# Reshaping an antibody interface, side chain by side chain

The starting design is an antibody Fv, made of a heavy chain (HC) and a light chain (LC) variable domain, set against a bacterial thiamine-binding protein domain-containing protein. All structures and outcomes here are computed, so verdicts on binding describe the predicted quality of the interface, with no experiment behind them.

Target sequence: MAMVAVSISPIGTGETSVSHFVAEAERVLARYPALNYRLDPMFTTIEGDLSTIFAAIQEMHEALVAMGAKRLSTVIKIDDRRDVHHSMDEKVAAVLAKLNGEGASEWE

Starting design: VH: QVQLVESGGGVVQPGRSLRLSCAASGFDSDSPLEHWVRQTPDRGLEWVAIINLISGRTFYADSVKGRFTISRDNYKNTLYLQMNSLRAEDTAVYFCARDSEGGGELIGIAYWGQGTLVTVSS VL: DIQMTQSPSTLSASVGDRVTITCRASQSVVRQLAWYQQKPGKAPKLLIYKASNLQTGVPSRFSGSGSGTEFTLTISGLQPDDFVTYYCLQYLGPYTFGQGTKVEIK

Here is the predicted structure of the unmutated complex.
């Protein structure tokens, strides 16, 4: 299972607001039962099967093009850990535990 | 050893309601996806509903949307299907099911209960 | 929704035969396809996942292939216990089953 951060940016639309493109990309994600996701200010974080995530991202591109986007710039960061399964909440909890003094040296 | 045990099936009249339960045991760590799947001799297997236990998100087949509700009590480790406004075409064996993961990959539905019969007739 | 078309609906064969069952998807499911065996009165049993991966404990006479929209289940050397019903399932999006294939003894 993988954790993916993705940002899809329409380029050269002549519009100052991109919120309707972001909303459409989130509607695409909403149709995938096996994916867990969270919209953050700069990225959408997706957790699930990597092949399913790639299919969803490709569908997001097609949906934005159908809305009138002519050029898209996409950044993807993948954490593909095959030895241990962790949720987004568990990863956040582990960081918070380190910040509260539990194993603070791991950040060094 | 993984077990899924359905209960709550029976005979009901059209327009009435019925609630199915599925008790889960023996799961150590697995996919967060649990399902209801139904079967008739003439239509075969039909996926009905899914819940993602992490997000709480639910999905339904078009044939049951607005009438059926999937839910889970994580304290009791029990999956539910609330079936309202039952129709004759809802007559089926209902299975509780759960996905699995292997090698960091989603396997699909790997665990099934025994099924419980729901009969909707006048 | 993704439609799954399974063929044939019924297949007649003899013990020892090699048979193939096909599933076609209305749009690509990548490799997110599973095959199930179901004996009368029993829950389905997973045979193949991700198009070609053999589930633990499943005999090697079962194999799967395909990607995208076309998938096959092959049974090499049918055994008496194999004359039952088989289903495909896509699990990329909202899950959908094929209609099933009953394998009958000739």
């Amino acid at each position: 299972m993988a954790m993916v951060a993705v940002s899809i940016s329409p380029i050269g639309t002549g519009e100052t607001s991109v919120s309707h493109f972001v909303a459409e990309a989130e509607r695409v994600l909403a149709r995938y039962p096996a994916l867990n996701y969270r919209l953050d200010p700069m990225f959408t974080t997706i957790e699930g099967d990597l092949s399913t995530i790639f299919a969803a991202i490709q569908e997001m591109h097609e949906a934005l093009v159908a809305m009138g986007a002519k050029r898209l710039s996409t950044v993807i960061k993948i954490d593909d850990r095959r030895d241990v399964h962790h949720s987004m909440d568990e990863k956040v909890a582990a960081v918070l535990a380190k910040l509260n003094g539990e194993g603070a040296s791991e950040w060094e | 050893q993984v077990q899924l045990v359905e209960s709550g099936g029976g005979v009901v009249q059209p327009g009435r309601s019925l609630r199915l339960s599925c008790a889960a045991s023996g799961f150590d760590s697995d996919s967060p996806l649990e399902h209801w799947v139904r079967q008739t001799p003439d239509r075969g297997l039909e996926w009905v509903a899914i819940i993602n236990l992490i997000s709480g998100r639910t999905f339904y087949a078009d044939s049951v949307k607005g009438r059926f509700t999937i839910s889970r009590d994580n304290y009791k480790n029990t999956l539910y299907l609330q079936m309202n406004s039952l129709r004759a075409e809802d007559t089926a064996v209902y299975f509780c099911a759960r996905d699995s993961e292997g090698g960091g990959e989603l396997i699909g539905i790997a665990y099934w209960g025994q099924g419980t019969l729901v009969t909707v007739s006048s | 929704d993704i439609q799954m078309t399974q063929s044939p609906s019924t297949l007649s064969a003899s013990v020892g035969d090699r048979v193939t069952i096909t599933c076609r998807a209305s749009q690509s499911v990548v490799r997110q396809l599973a095959w199930y065996q179901q004996k009368p009165g029993k829950a389905p049993k997973l045979l193949i996942y991700k198009a070609s991966n053999l589930q633990t404990g499943v005999p090697s006479r079962f194999s799967g292939s395909g990607s995208g929209t076309e998938f096959t289940l092959t049974i090499s050397g049918l055994q008496p216990d194999d004359f039952v019903t088989y289903y495909c399932l896509q699990y990329l999006g909202p899950y959908t089953f094929g209609q099933g294939t009953k394998v009958e003894i000739k």

Numbering runs sequentially along each chain and follows no antibody scheme. Antibody residues carry the prefix HC or LC, and all others belong to the target.

The antibody sits over a target loop containing P33 and A34. HC I50, HC F59 and LC P94 gather around P33, while HC L33 rests on A34. HC N52 hydrogen-bonds to N36 and the backbone of P33, and HC R57 to the backbone of A30.

A neighboring patch centers on D49, which forms a salt bridge with LC K50 and hydrogen bonds with LC Q32 and the backbone of HC L106. LC L92 lies against Y32, T52 and A55, and the third heavy-chain binding loop, CDR-H3, reaches M1. Each step modifies the running best, which at first is this design.

## Step 1: HC R57W

Replacing HC R57 with tryptophan is predicted to be tolerated, with no real gain. The arginine hydrogen-bonds to the backbone of A30 and leans on Y37. Tryptophan keeps the Y37 contact but gives up the bond, while HC I54 picks up a contact with V92. Packing may be making up for the lost polar interaction. The running best is unchanged.

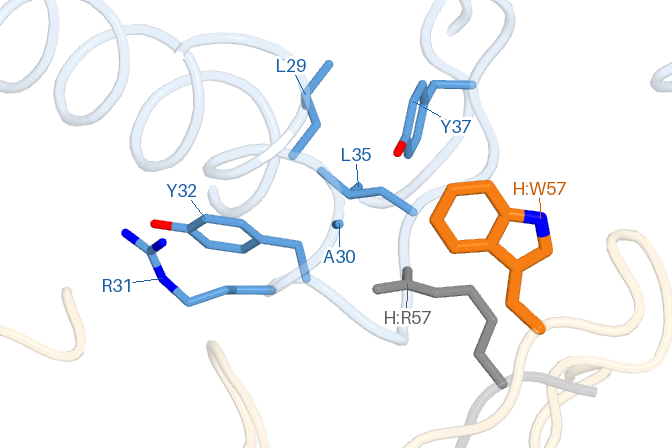
HC R57W, with the old side chain in gray, the new one in orange, and target residues including A30 and Y37 in blue. Each close-up shows one of several predicted models, with close polar atoms joined by dashes; the text follows the consensus of the predictions, so the two can differ.

## Step 2: HC P32Y + HC N52S

Together, HC P32Y + HC N52S come out level with the running best. The proline only grazes N36, whereas the tyrosine lies against M1 and hydrogen-bonds to the backbone of A34. The short serine, however, loses the bonds that HC N52 makes to P33 and N36. A gain and a loss could be cancelling, or neither may matter much. The pair is not kept.

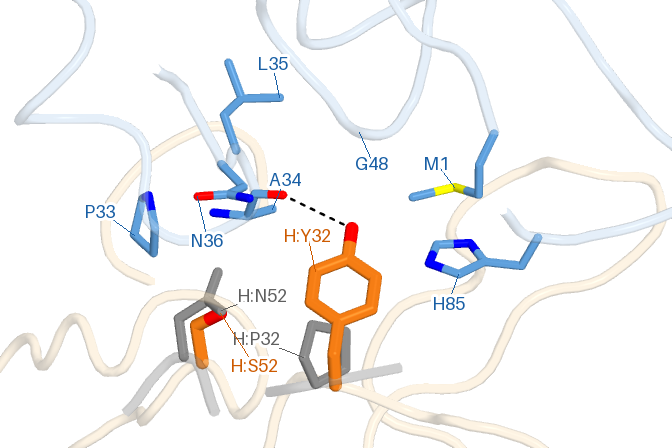
HC P32Y + HC N52S near target residues including M1, P33, A34 and N36.

## Step 3: HC G103F

The calculation is indifferent to HC G103F. Glycine at this CDR-H3 position makes only glancing contact with R82, and the much larger phenylalanine does no more. The ring apparently finds no surface to bury itself against, and glycine stays.

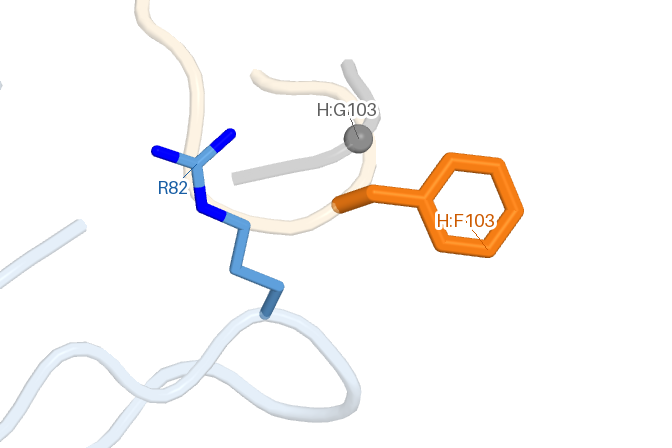
HC G103F beside target R82.

## Step 4: HC N52Q + LC L92N

The combination HC N52Q + LC L92N is predicted to bind more weakly and is dropped. In the running best, HC N52 bonds to N36 and the P33 backbone, and LC L92 fits against Y32, T52 and A55. The variant cannot be placed reliably on the target, so its contacts are unknown. Glutamine may be too long for the original bonds, and asparagine may be too polar for the leucine's site, but this step cannot separate the effects.

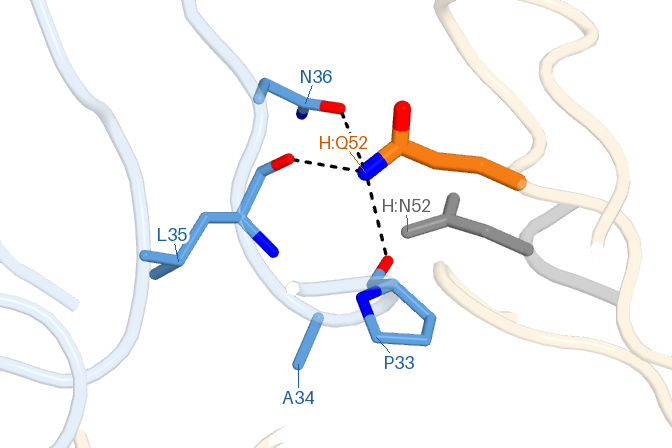
HC N52Q with target P33, A34, L35 and N36.

## Step 5: HC F59T

HC F59T is computed to be neutral. The phenylalanine ring spans A30, R31 and P33, while threonine reaches only P33. HC N52 also loses its hydrogen bonds, and HC I54 trades N36 for K91. The contacts do not explain why these losses cost so little. The running best keeps its phenylalanine.

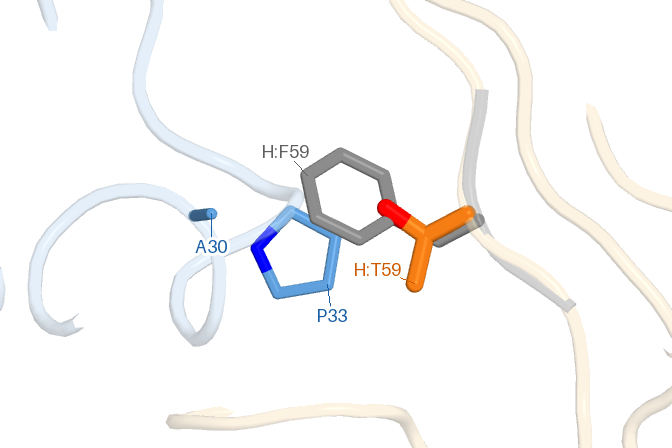
HC F59T near target A30 and P33, with the old binder overlaid on the new pose.

## Step 6: HC S55T

Predicted binding is about the same with HC S55T. Threonine adds a methyl group to serine, and a faint touch on N36 becomes a packing contact. So small an addition against a polar side chain probably buries too little to matter, and it is not carried forward.

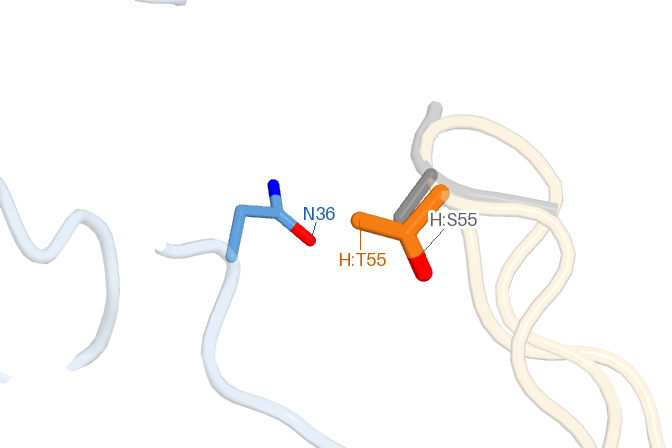
HC S55T next to target N36.

## Step 7: HC I54W

HC I54W is neither superior nor inferior by the score. Isoleucine sits on N36, whereas tryptophan extends to E47 and S87. HC S55 takes over the packing on N36, and HC N52 loses its bonds to P33 and N36. As in steps 2 and 5, those bonds vanish without a net penalty, which suggests that they are dispensable or easily compensated. The starting design remains the running best.

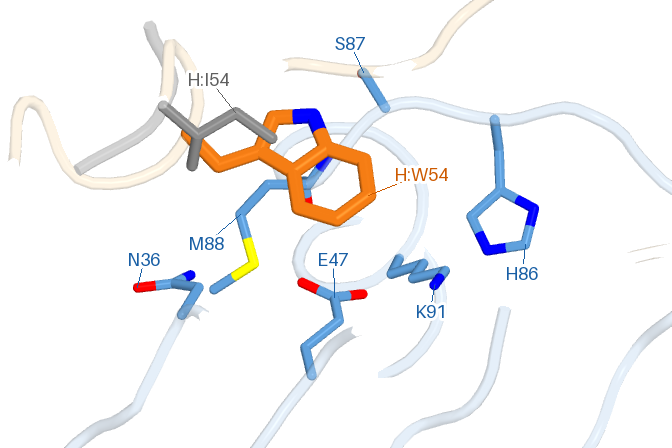
HC I54W among target residues including N36, E47 and S87.

## Step 8: HC L106N

HC L106N is predicted to be tolerated, though it brings no advantage. Leucine and asparagine each lie against D49 and hydrogen-bond to it through their own backbone. A main-chain bond can survive a change of side chain, which may be why a polar residue of similar size serves equally well. Leucine is retained.

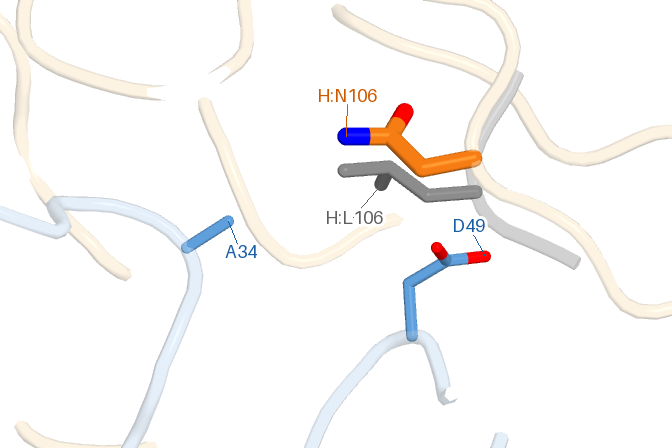
HC L106N with target A34 and D49.

## Step 9: HC E101W

With HC E101W, the design is predicted to bind more tightly. Glutamate contacts only M1, while the broad tryptophan ring covers M1, G48 and D49. The gain comes despite the loss of a backbone hydrogen bond between HC G104 and M1.

Because G48 has no side chain, a flat ring can approach the main chain closely there. Removing a negative charge near the acidic D49 may also help. This variant becomes the running best.

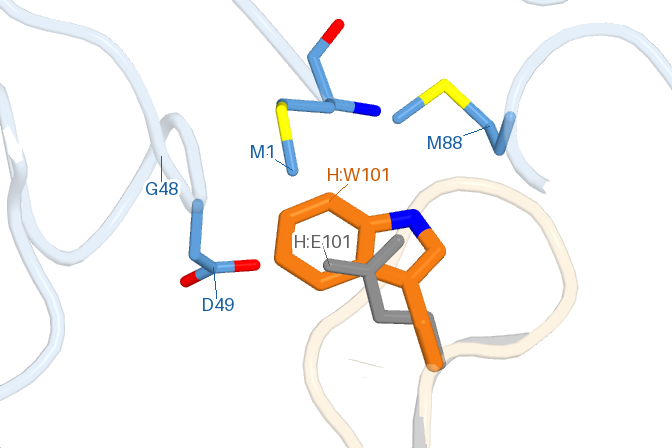
HC E101W with target M1, G48, D49 and M88, the old binder overlaid on the new pose.

## Step 10: HC S29D

Adding HC S29D makes no appreciable difference to the calculation. The serine just brushes D89, and the aspartate has no stable partner on the target, perhaps because like charges keep apart. A hydrogen bond appears between the HC G103 backbone and R82 without improving the outcome. The running best still carries HC E101W alone.

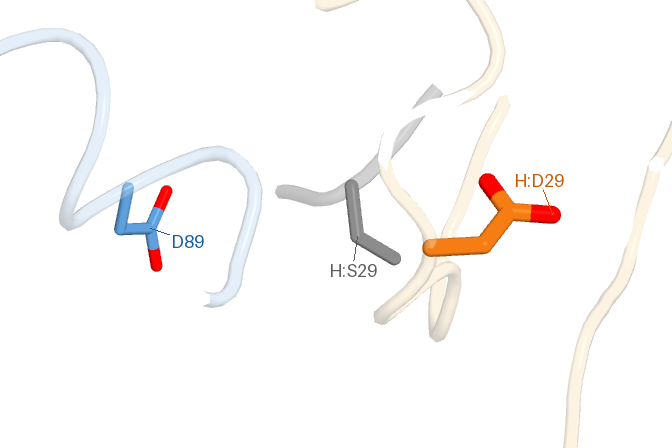
HC S29D and target D89.

## Step 11: LC Q32M

LC Q32M is favored by the calculation and joins the running best. Glutamine at this stage hydrogen-bonds to D49, S51 and T52, and methionine only skims the same residues. Meanwhile, the backbone bond between HC G104 and M1 returns.

The local contacts do not account for the gain. One possibility is that glutamine's bonds scarcely repay the cost of shedding water, and that a flexible, nonpolar side chain lets CDR-H3 settle better.

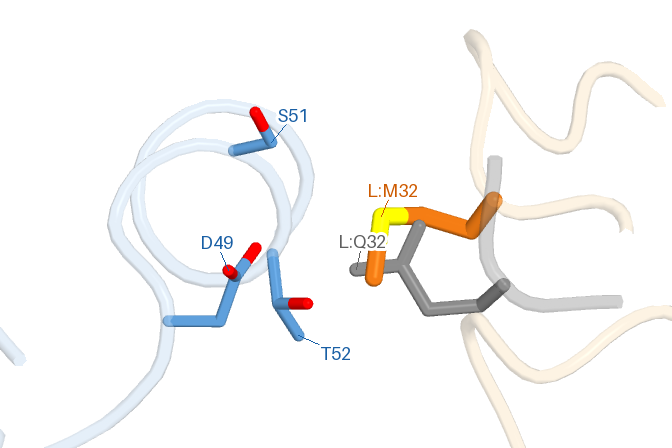
LC Q32M facing target D49, S51 and T52.

## Step 12: HC P32N + LC P94I

The pair HC P32N + LC P94I is predicted to be advantageous. HC P32 has no lasting contact with the target, and the asparagine just reaches N36. LC I94 rests on P33, as the proline does before it. HC E105 also ends up near D49, a pairing of like charges that is unlikely to help.

Isoleucine may offer P33 a better hydrophobic fit, and removing the prolines may let the antibody loops relax. Neither substitution is tried alone, so the credit goes to the pair, and both enter the running best.

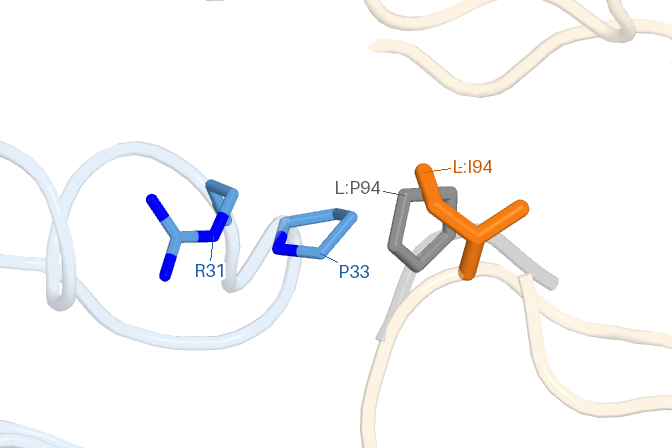
LC P94I beside target R31 and P33.

## Step 13: HC L106F + LC K50Y

HC L106F + LC K50Y is computed to be unfavorable and is set aside. Phenylalanine contacts A34 and D49 but lacks the leucine's backbone bond to D49. Tyrosine hydrogen-bonds to S51 but cannot replace the lysine's salt bridge with D49. The antibody also shifts, losing the contacts of HC D30 with H85 and HC F59 with A30, along with the bond from HC G104 to M1.

A plausible cause is that D49 stays covered while losing its polar partners, though neither substitution can be blamed alone.

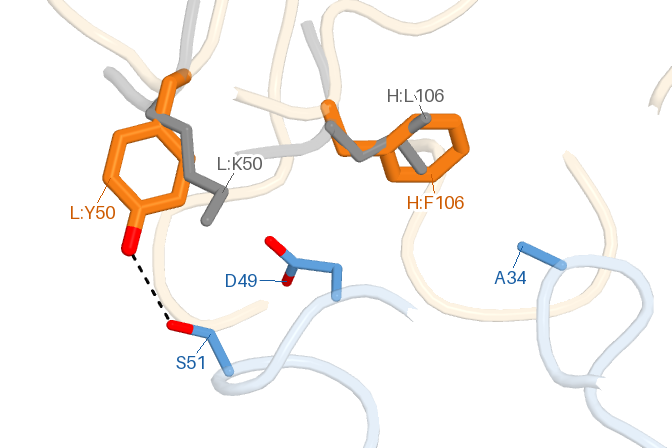
HC L106F + LC K50Y around target A34, D49 and S51.

## Step 14: HC I50W

HC I50W is predicted to be severely damaging. Tryptophan contacts P33 just as isoleucine does, but the neighbors rearrange: HC L33 now meets P33, and LC I94 loses it. That exchange seems modest for so large a penalty. The likely problem is crowding, with a bulky ring forced into a space already shared by both antibody chains. Isoleucine stays.

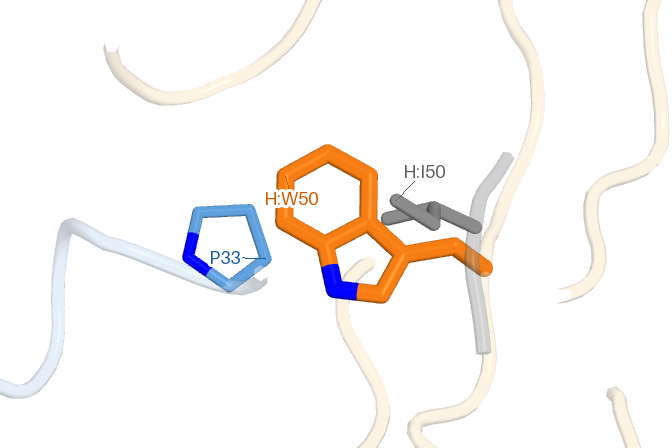
HC I50W against target P33.

## Step 15: HC L33K + HC I50V

HC L33K + HC I50V is far inferior by the score and is not kept. Lysine still lies on A34, but the shorter valine hardly reaches P33. The antibody moves, and HC R57 switches its bond from the backbone of A30 to that of Y37. LC I94 gains a backbone bond with R31, while HC N52 loses its bond to P33 and HC I54 leaves N36.

Burying a charge against alanine and loosening the fit around P33 could each be costly, but their shares are unknown.

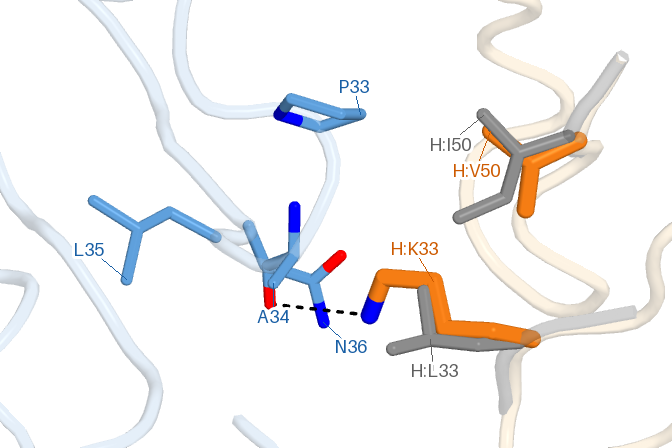
HC L33K + HC I50V with target P33, A34, L35 and N36, the old binder overlaid on the new pose.

## The final design

The best design overall comes from step 12 and carries HC P32N + HC E101W + LC Q32M + LC P94I. It is predicted to bind far more tightly than the start, and its interface is modelled with confidence.

Final design: VH: QVQLVESGGGVVQPGRSLRLSCAASGFDSDSNLEHWVRQTPDRGLEWVAIINLISGRTFYADSVKGRFTISRDNYKNTLYLQMNSLRAEDTAVYFCARDSWGGGELIGIAYWGQGTLVTVSS VL: DIQMTQSPSTLSASVGDRVTITCRASQSVVRMLAWYQQKPGKAPKLLIYKASNLQTGVPSRFSGSGSGTEFTLTISGLQPDDFVTYYCLQYLGIYTFGQGTKVEIK

In this model, HC W101 covers M1, G48, D49 and H85, and LC M32 now rests against D49. HC R57 hydrogen-bonds to the backbone at A30, Y32 and L35.

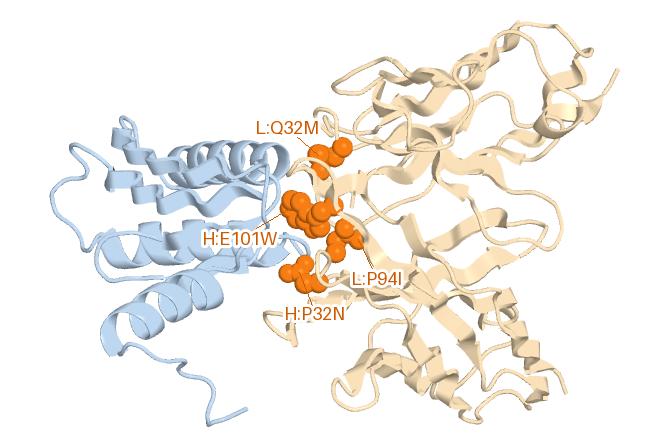
The whole final complex, with the target in pale blue, the binder in pale orange, and side chains that differ from the start as orange spheres.

## What this target wants from a binder

Around P33 and A34, the predictions favor a close-fitting hydrophobic cluster, with medium-sized aliphatic side chains at HC 33, HC 50 and LC 94. Isoleucine is the best residue tried at HC 50, and both of the largest setbacks involve replacing it.

Around D49, they favor a broad aromatic ring at HC 101 and methionine over glutamine at LC 32, each supported by a single substitution. The positive charge at LC 50 and the backbone bond from HC 106 appear worth preserving, although they are only lost together. HC 106 accepts either leucine or asparagine. Asparagine at HC 32 and isoleucine at LC 94 are favored as a pair over the original prolines.

The substitutions tried at HC 29, 54, 55, 57, 59 and 103 change little, even when contacts come and go. What the predictions discourage is extra bulk at HC 50, a charge at HC 33 combined with a smaller HC 50, and paired aromatic replacements that leave D49 without its polar partners.